The starting design was a 119-residue nanobody (VHH) set against a carrier domain-containing protein from Gemmatimonadota.

Target sequence: MSGAHVVLSRAALLSELLAWLNQRFAPDGPSIRADTPLFASGLLDSLRILELIAWTERAIGREIPDAAIRMDNFATPARIAELFATEDRHALR

Starting nanobody: EVQLVESGGGLVQPGGSLRLSCAASGRTFGINYVGWFRQAPGQEREFVALIRLSSGYADYSDSAKGRFTISRDNAKNTVYLQMNSLKPEDTGVYFCAALDTEYGIQVYWGQGTQVTVSS

Backbone model:
């Protein structure tokens, strides 16, 4: 397969997101899991929304649609992966 | 490599208005998101507003909706926060933050500008 975008399945996006989150925000604390509430638990303060947006856009290789730039869409790693994964099987084209 | 300078803070009576500016300089071409955050005495910093520079799309905290407007002037590399109908609970240090993704994920912070709403 050649010429394809940077495309991550939901599982691959989630795995990379969890690795990044744990390295950056939980090196010595509780492991962050797919269902961990990122903001509601107090794990991340609201300052980190910009970093989450940026990480997500770099991981998926495109800008997030304006309508999806909302704090509640970034509530858990699973939610982020569900909403923003691009399983681009059109790579056949 | 990006420097952010806030200005426009001050002392204002309840119901008054202030316009904050966040001027960016340096290697700004990787910046597509700018946010305003504030920190009241004894509180953690909290989100106020963000703007996507490419589209002008803006989002606001519940406390800011209807009273504050974030805007941009891309030619001047400047983002503004117009604050109307100010209340004593809006008192705090206001910071702008810019997200740069050119060489990894980096958030740059300004020094902050004090806003005091008091009679």
């Amino acid at each position: 397969m050649s010429g394809a975008h940077v495309v991550l399945s939901r599982a691959a996006l989630l795995s990379e997101l969890l690795a990044w989150l744990n390295q950056r925000f939980a090196p010595d604390g509780p492991s962050i899991r797919a269902d961990t509430p990122l903001f509601a638990s107090g794990l991340l303060d609201s300052l980190r929304i910009l970093e989450l947006i940026a990480w997500t856009e770099r991981a998926i290789g495109r800008e997030i649609p304006d309508a999806a730039i909302r704090m509640d869409n970034f509530a858990t790693p699973a939610r982020i992966a569900e909403l923003f994964a691009t399983e681009d099987r059109h790579a056949l084209r | 490599e990006v420097q952010l300078v806030e200005s426009g803070g001050g002392l204002v009576q309840p119901g008054g208005s202030l316009r904050l500016s966040c001027a960016a300089s340096g290697r700004t071409f990787g910046i597509n998101y700018v946010g305003w955050f504030r920190q009241a005495p004894g509180q953690e910093r909290e989100f106020v507003a963000l703007i996507r520079l490419s589209s002008g799309y803006a989002d606001y905290s519940d406390s800011a909706k209807g009273r504050f407007t974030i805007s941009r002037d891309n030619a001047k590399n400047t983002v503004y926060l117009q604050m109307n109908s100010l209340k004593p609970e809006d008192t705090g240090v206001y910071f702008c933050a810019a997200l740069d993704t050119e060489y990894g994920i980096q958030v740059y912070w300004g020094q902050g500008t004090q806003v005091t709403v008091s009679s």

All structures and binding outcomes here were computed, not measured. Numbering runs sequentially along each chain and follows no antibody scheme.

The nanobody used both its framework and its loops. Framework residues F37, R45 and W109 gathered around target L47, while L99 and I105 of CDR3 covered the helix carrying target L50, A54 and R58. In CDR1, Y33 lay against target I53 and I69 and hydrogen-bonded to target E57. CDR2 faced an acidic patch, where its R52 formed salt bridges with target E57, E63 and D66. This design served as the first lead.

## Mutant 1: A97→H + L99→F

The first mutant modeled was A97→H + L99→F, and it appeared to impair binding. In CDR3, A97 had grazed target L50, and L99 had rested on target L50 and A54. The mutant could not be placed reliably. Two larger side chains may have crowded the helix, though neither could be blamed alone.

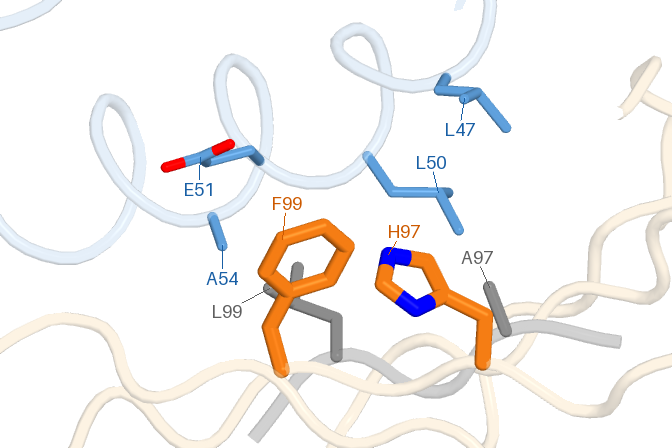
A97→H + L99→F near target L47, L50, E51 and A54, with old side chains in gray, new ones in orange and target residues in blue. Dashes in these pictures mark polar contacts in a single prediction; some don't hold up in repeat predictions, and the text doesn't count them.

## Mutant 2: Y33→W

The Y33→W variant was predicted to keep about the same affinity, and the lead stayed unchanged. Tryptophan preserved the packing on target I53 and I69 but gave up tyrosine's contact and hydrogen bond with target E57. This suggested that aromatic packing mattered more here than the hydroxyl.

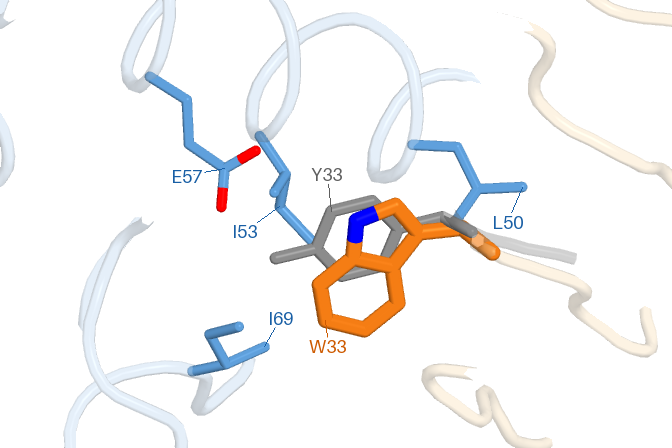
Y33→W with target L50, I53, E57 and I69.

## Mutant 3: Y57→R

Upon Y57→R, the complex was predicted to form less readily. The CDR2 tyrosine had lain against target D66 and I69. Arginine might seem a natural partner for the aspartate, but no dependable pose emerged to show such a pairing or explain the loss.

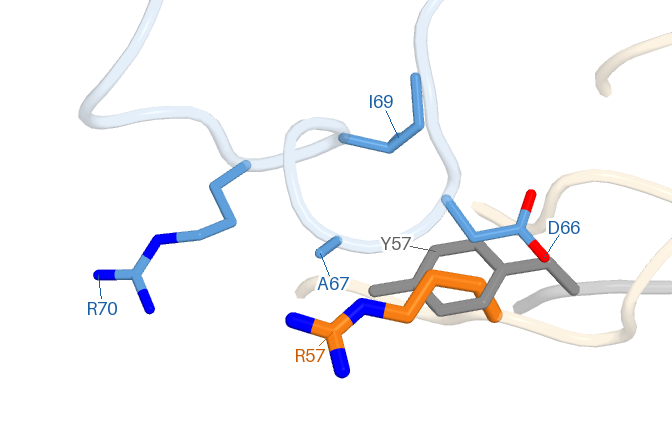
Y57→R with target D66, A67, I69 and R70.

## Mutant 4: R52→Y + Y57→H

For R52→Y + Y57→H, the computed verdict was detrimental. Besides its salt bridges, binder R52 had hydrogen-bonded to the backbone of target I64. The mutant's placement was uncertain. Removing a positive charge from beside the acidic patch was a plausible cause, although histidine at binder position 57 may have contributed.

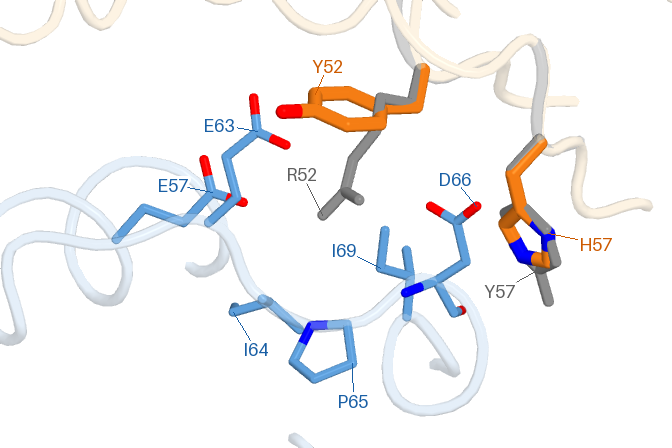
R52→Y + Y57→H laid onto the earlier design's pose, near target E57, E63, I64, D66 and I69.

## Mutant 5: R52→K + D59→E

As modeled, R52→K + D59→E was a gain for binding, and it became the current lead. Lysine lost the salt bridge to target E57 but kept those to target E63 and D66, along with the backbone bond to target I64, and added packing on target E63. Binder E59, like the aspartate, only brushed target I69 and R70. Nearby, binder Y57 gained a hydrogen bond to the backbone of target I69. CDR2 may have settled more comfortably, but the credit belonged to the pair.

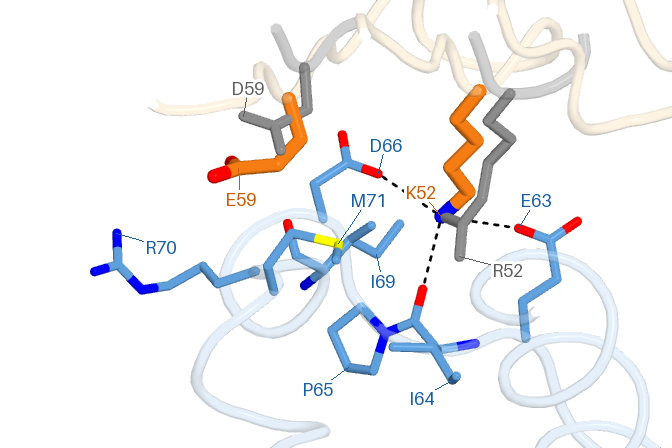
R52→K + D59→E with target E63, I64, D66, I69 and R70.

## Mutant 6: S54→N + V107→K

With S54→N + V107→K applied, predicted binding went down. In CDR2, N54 turned a glancing contact with target E63 into a hydrogen bond. In CDR3, K107 exchanged valine's packing on target L50 for a salt bridge with target E51, but came close to the positive target R48. Repulsion and lost hydrophobic contact may have outweighed the new polar bonds.

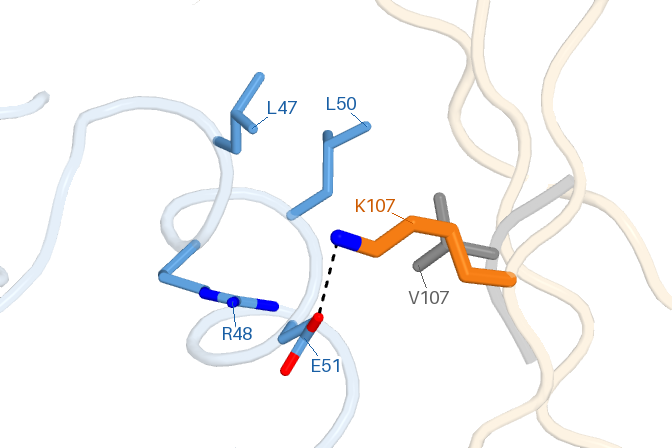
V107→K with target L47, R48, L50 and E51.

## Mutant 7: S54→Y + Y57→N

When S54→Y + Y57→N was modeled, it appeared to impair binding severely. The mutations put a large ring where serine had just reached target E63, and removed the ring that had engaged target D66 and I69. Without a trustworthy pose, the cause remained open.

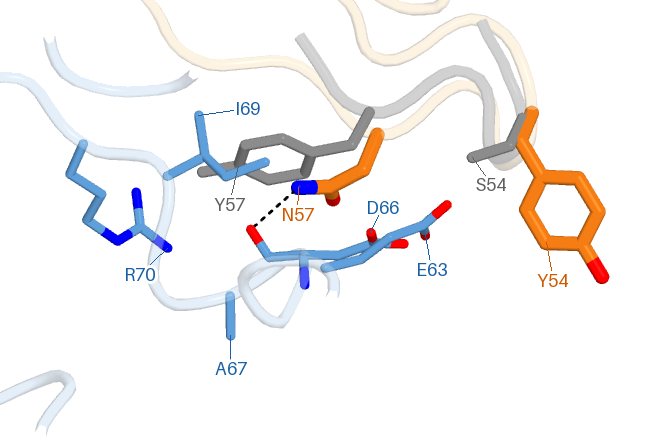
S54→Y + Y57→N with target E63, D66, I69 and R70.

## Mutant 8: Y57→T

The Y57→T variant gained predicted affinity and became the current lead. Threonine gave up tyrosine's contacts with target I69, but stayed against target D66 and hydrogen-bonded to it. Binder E59 also gained a hydrogen bond to the backbone of target M71. A short hydroxyl side chain apparently suited the aspartate and may have let its neighbor approach more closely.

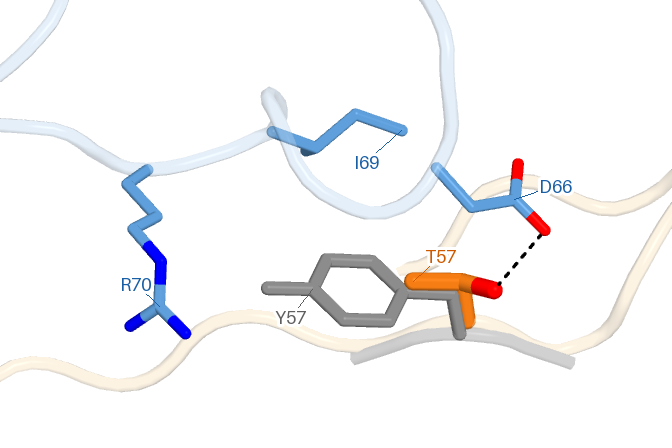
Y57→T with target D66, I69 and R70.

## Mutant 9: L50→F + S54→F

Upon L50→F + S54→F in CDR2, the complex was expected to form far less readily. The binder's L50 had packed against target I49, while its S54 lay at the edge of target E63. No reliable pose was found. Either ring may have been too bulky, and phenylalanine offers a carboxylate no hydrogen bond.

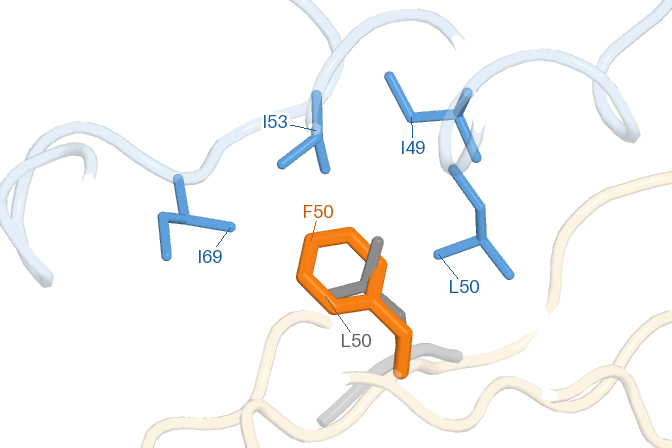
Binder L50→F with target I49, L50, I53 and I69.

## Mutant 10: A97→V

For A97→V, the computed verdict was strongly detrimental. Alanine had made only slight contact with target L50, and the valine mutant could not be positioned with confidence. A light contact need not mean an empty pocket: this site may have had room only for a small side chain.

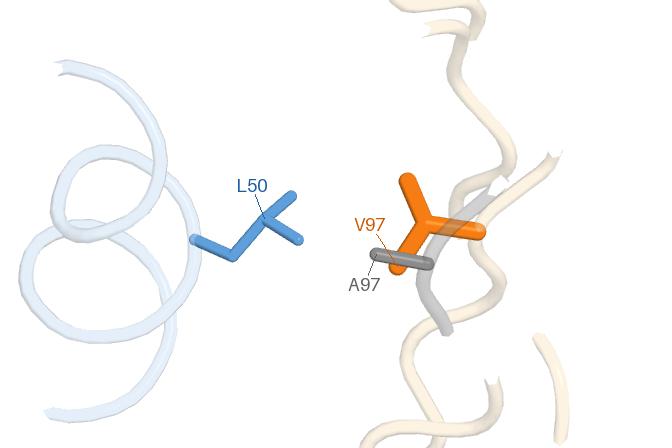
A97→V beside target L50.

## Mutant 11: A97→V + D100→Y

By prediction, A97→V + D100→Y was a large loss for binding. In CDR3, D100 had made no lasting target contact, and A97 had skimmed target L50. The pose was again unresolved. Valine alone had already caused a large loss, so the result showed only that tyrosine did not rescue it.

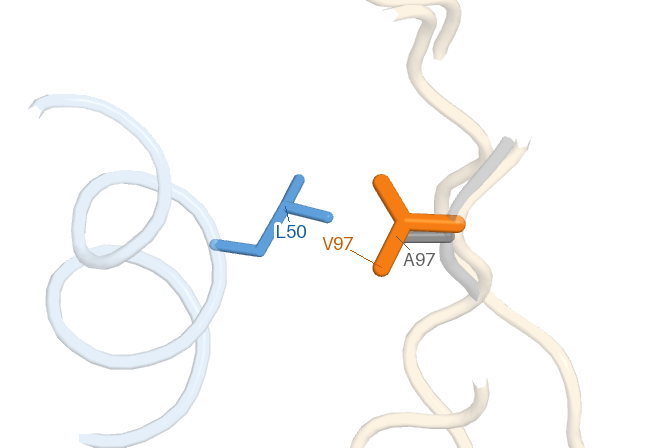
The A97→V mutation of this pair, beside target L50.

## Mutant 12: N32→D + V107→T

With N32→D + V107→T applied, predicted binding fell sharply. In CDR1, N32 had hydrogen-bonded to target E63, and in CDR3, V107 had covered target L50. The mutant had no convincing pose. Aspartate could have been repelled by the acidic patch, and threonine could have weakened a hydrophobic contact.

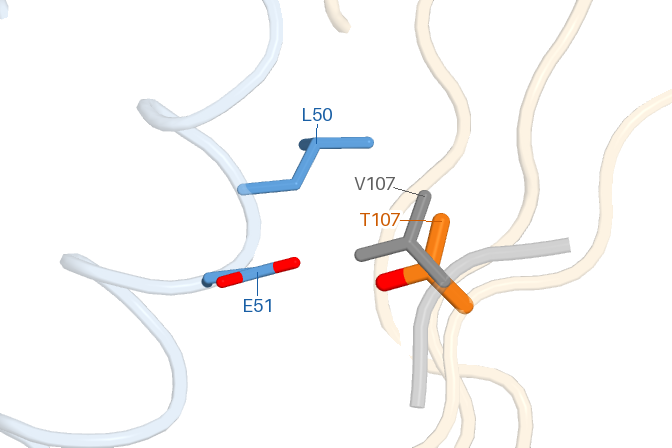
V107→T with target L50 and E51.

## Mutant 13: N32→R + L99→N

Modeled together, N32→R + L99→N appeared to enhance binding, and this mutant became the current lead. Arginine traded the hydrogen bond with target E63 for a salt bridge with target E57. Binder N99 retained leucine's packing on target L50 and A54 and added a hydrogen bond to the backbone of target L50. Both changes made chemical sense, but neither was tested alone.

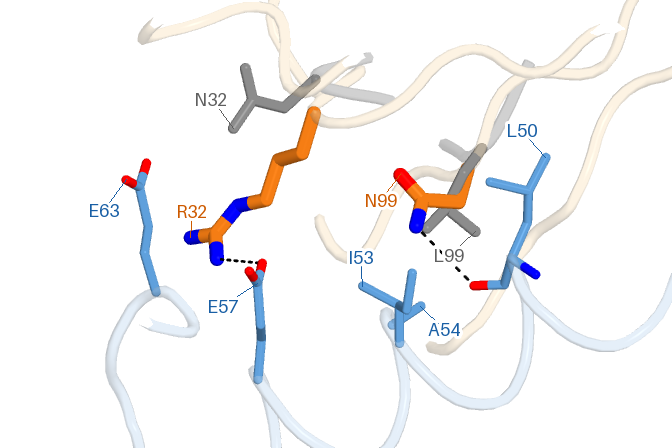
N32→R + L99→N with target L50, A54, E57 and E63.

## Mutant 14: E59→W

The E59→W variant lost much of its predicted affinity. Glutamate had lain along target I69 and R70 and bonded to the backbone of target M71. Tryptophan instead contacted target D66 and I69, bonding to the latter's backbone. Elsewhere, binder L50 left target I49, binder K52 left target I69, and binder E44 neared the like-charged target D45. The large ring seemed to have shifted the wider interface.

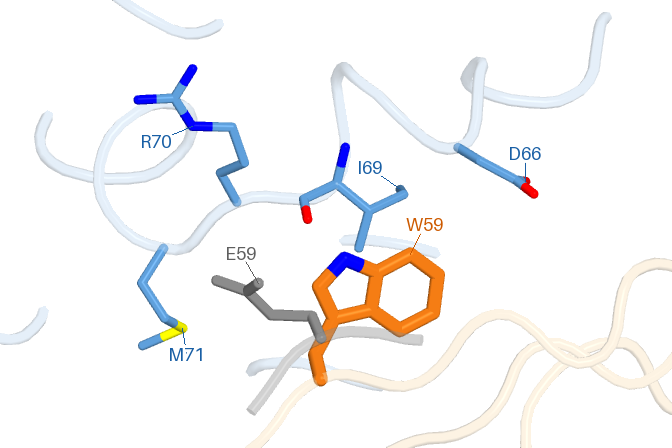
E59→W with target D66, I69, R70 and M71.

## Mutant 15: G35→L + N99→Y

Upon G35→L + N99→Y, the modeled complex formed far less readily. In CDR1, leucine pressed on target L50, which glycine had scarcely reached. Tyrosine replaced the backbone bond to target L50 with a bond to target E57, and binder R32 gained a salt bridge to target E63. However, binder F37 and L50 both lost target I49, and binder E59 lost target I69. The added bulk may have pried apart existing packing.

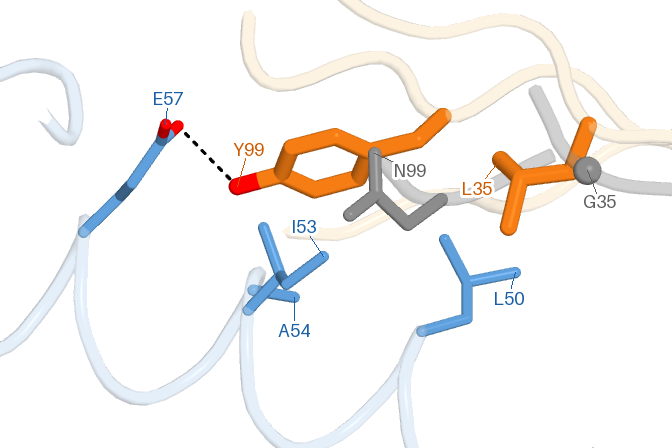
G35→L + N99→Y with target L50, I53, A54 and E57.

## Mutant 16: Y33→R

For Y33→R, the computed verdict was heavily detrimental. Tyrosine had covered target I53 and I69 while bonding to target E57, and arginine yielded no credible pose. Since tryptophan had been tolerated earlier, the site probably needed a ring against the isoleucines more than a charge for the glutamate.

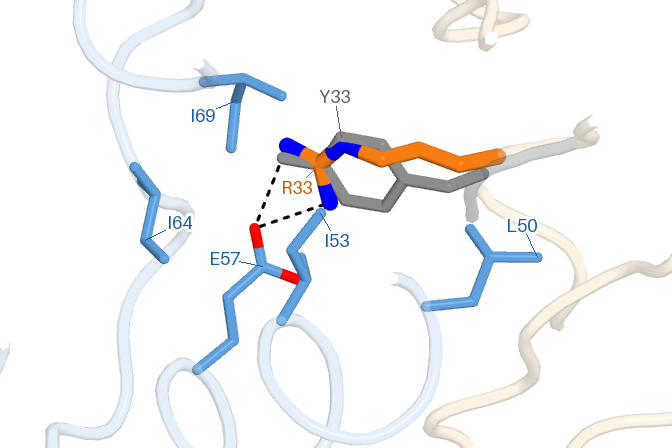
Y33→R with target I53, E57, I64 and I69.

## Mutant 17: R32→N + E59→D

As modeled, R32→N + E59→D was a loss for binding. Both mutations restored starting residues. Asparagine returned to target E63, giving up the salt bridge with target E57. Aspartate kept the contact with target R70 and the backbone bond to target M71, but no longer packed on target I69. The longer side chains seemed preferable, though their separate shares were unknown.

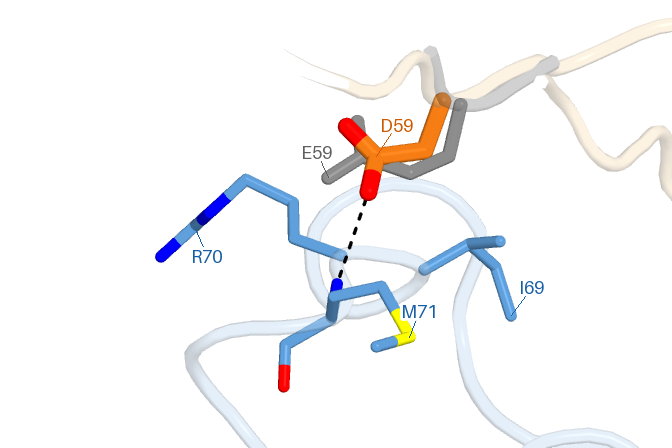
E59→D with target I69, R70 and M71.

## Mutant 18: L50→V + I105→L

With L50→V + I105→L applied to the binder, predicted binding dropped steeply. Valine lost the packing on target I49 and only grazed target L50. In CDR3, L105 kept target A54 and W55 but exchanged target E51 for W20. Binder N99, T101 and V107 each lost a contact with the helix, and binder E44 approached the like-charged target D45. Even conservative swaps apparently disturbed the fit.

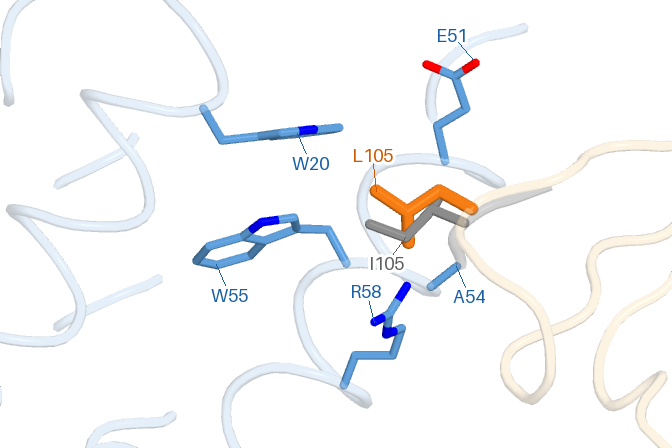
I105→L with target W20, E51, A54, W55 and R58.

## The final design

The best design was mutant 13, carrying N32→R + R52→K + Y57→T + D59→E + L99→N. It was predicted to bind far better than the start, with moderate confidence in the modeled interface.

Final nanobody: EVQLVESGGGLVQPGGSLRLSCAASGRTFGIRYVGWFRQAPGQEREFVALIKLSSGTAEYSDSAKGRFTISRDNAKNTVYLQMNSLKPEDTGVYFCAANDTEYGIQVYWGQGTQVTVSS

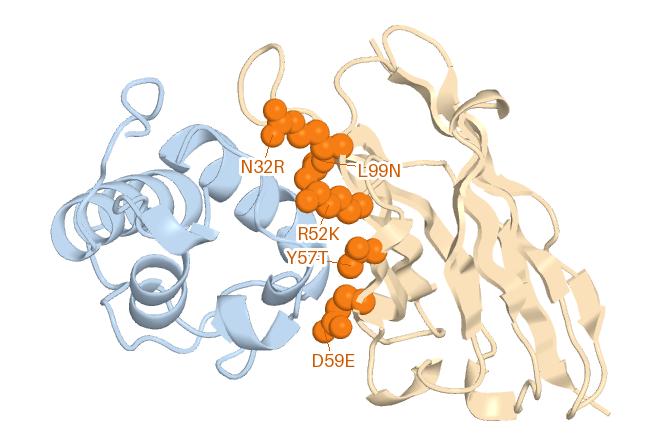
The whole final complex, with the target in pale blue, the binder in pale orange and side chains that differ from the start as orange spheres.

Against the target's acidic E57, E63 and D66, the predictions favored positive side chains at binder positions 32 and 52, supported by the small hydrogen-bonding S54, S55 and T57. Of the retained mutations, only Y57→T showed its benefit alone. Glutamate suited binder position 59, lying along target I69 and R70 and reaching the backbone of target M71.

On the hydrophobic surface, they favored an aromatic ring at binder position 33 over target I53 and I69. The best design also kept binder F37, R45 and W109 around target L47, binder L50 on target I49, and binder I105 and V107 along the helix, where the compact binder N99 both packed and hydrogen-bonded.

The predictions disfavored arginine at binder positions 33 and 57, tryptophan at 59 and enlargement of binder A97. Paired mutations also argued, less directly, against extra bulk at binder positions 35, 50, 54 and 99, an acid at 32, a polar residue at 107, and reshaping the side chains at 50 and 105. New contacts tended to be a poor trade when they cost packing elsewhere in the interface or brought like charges together.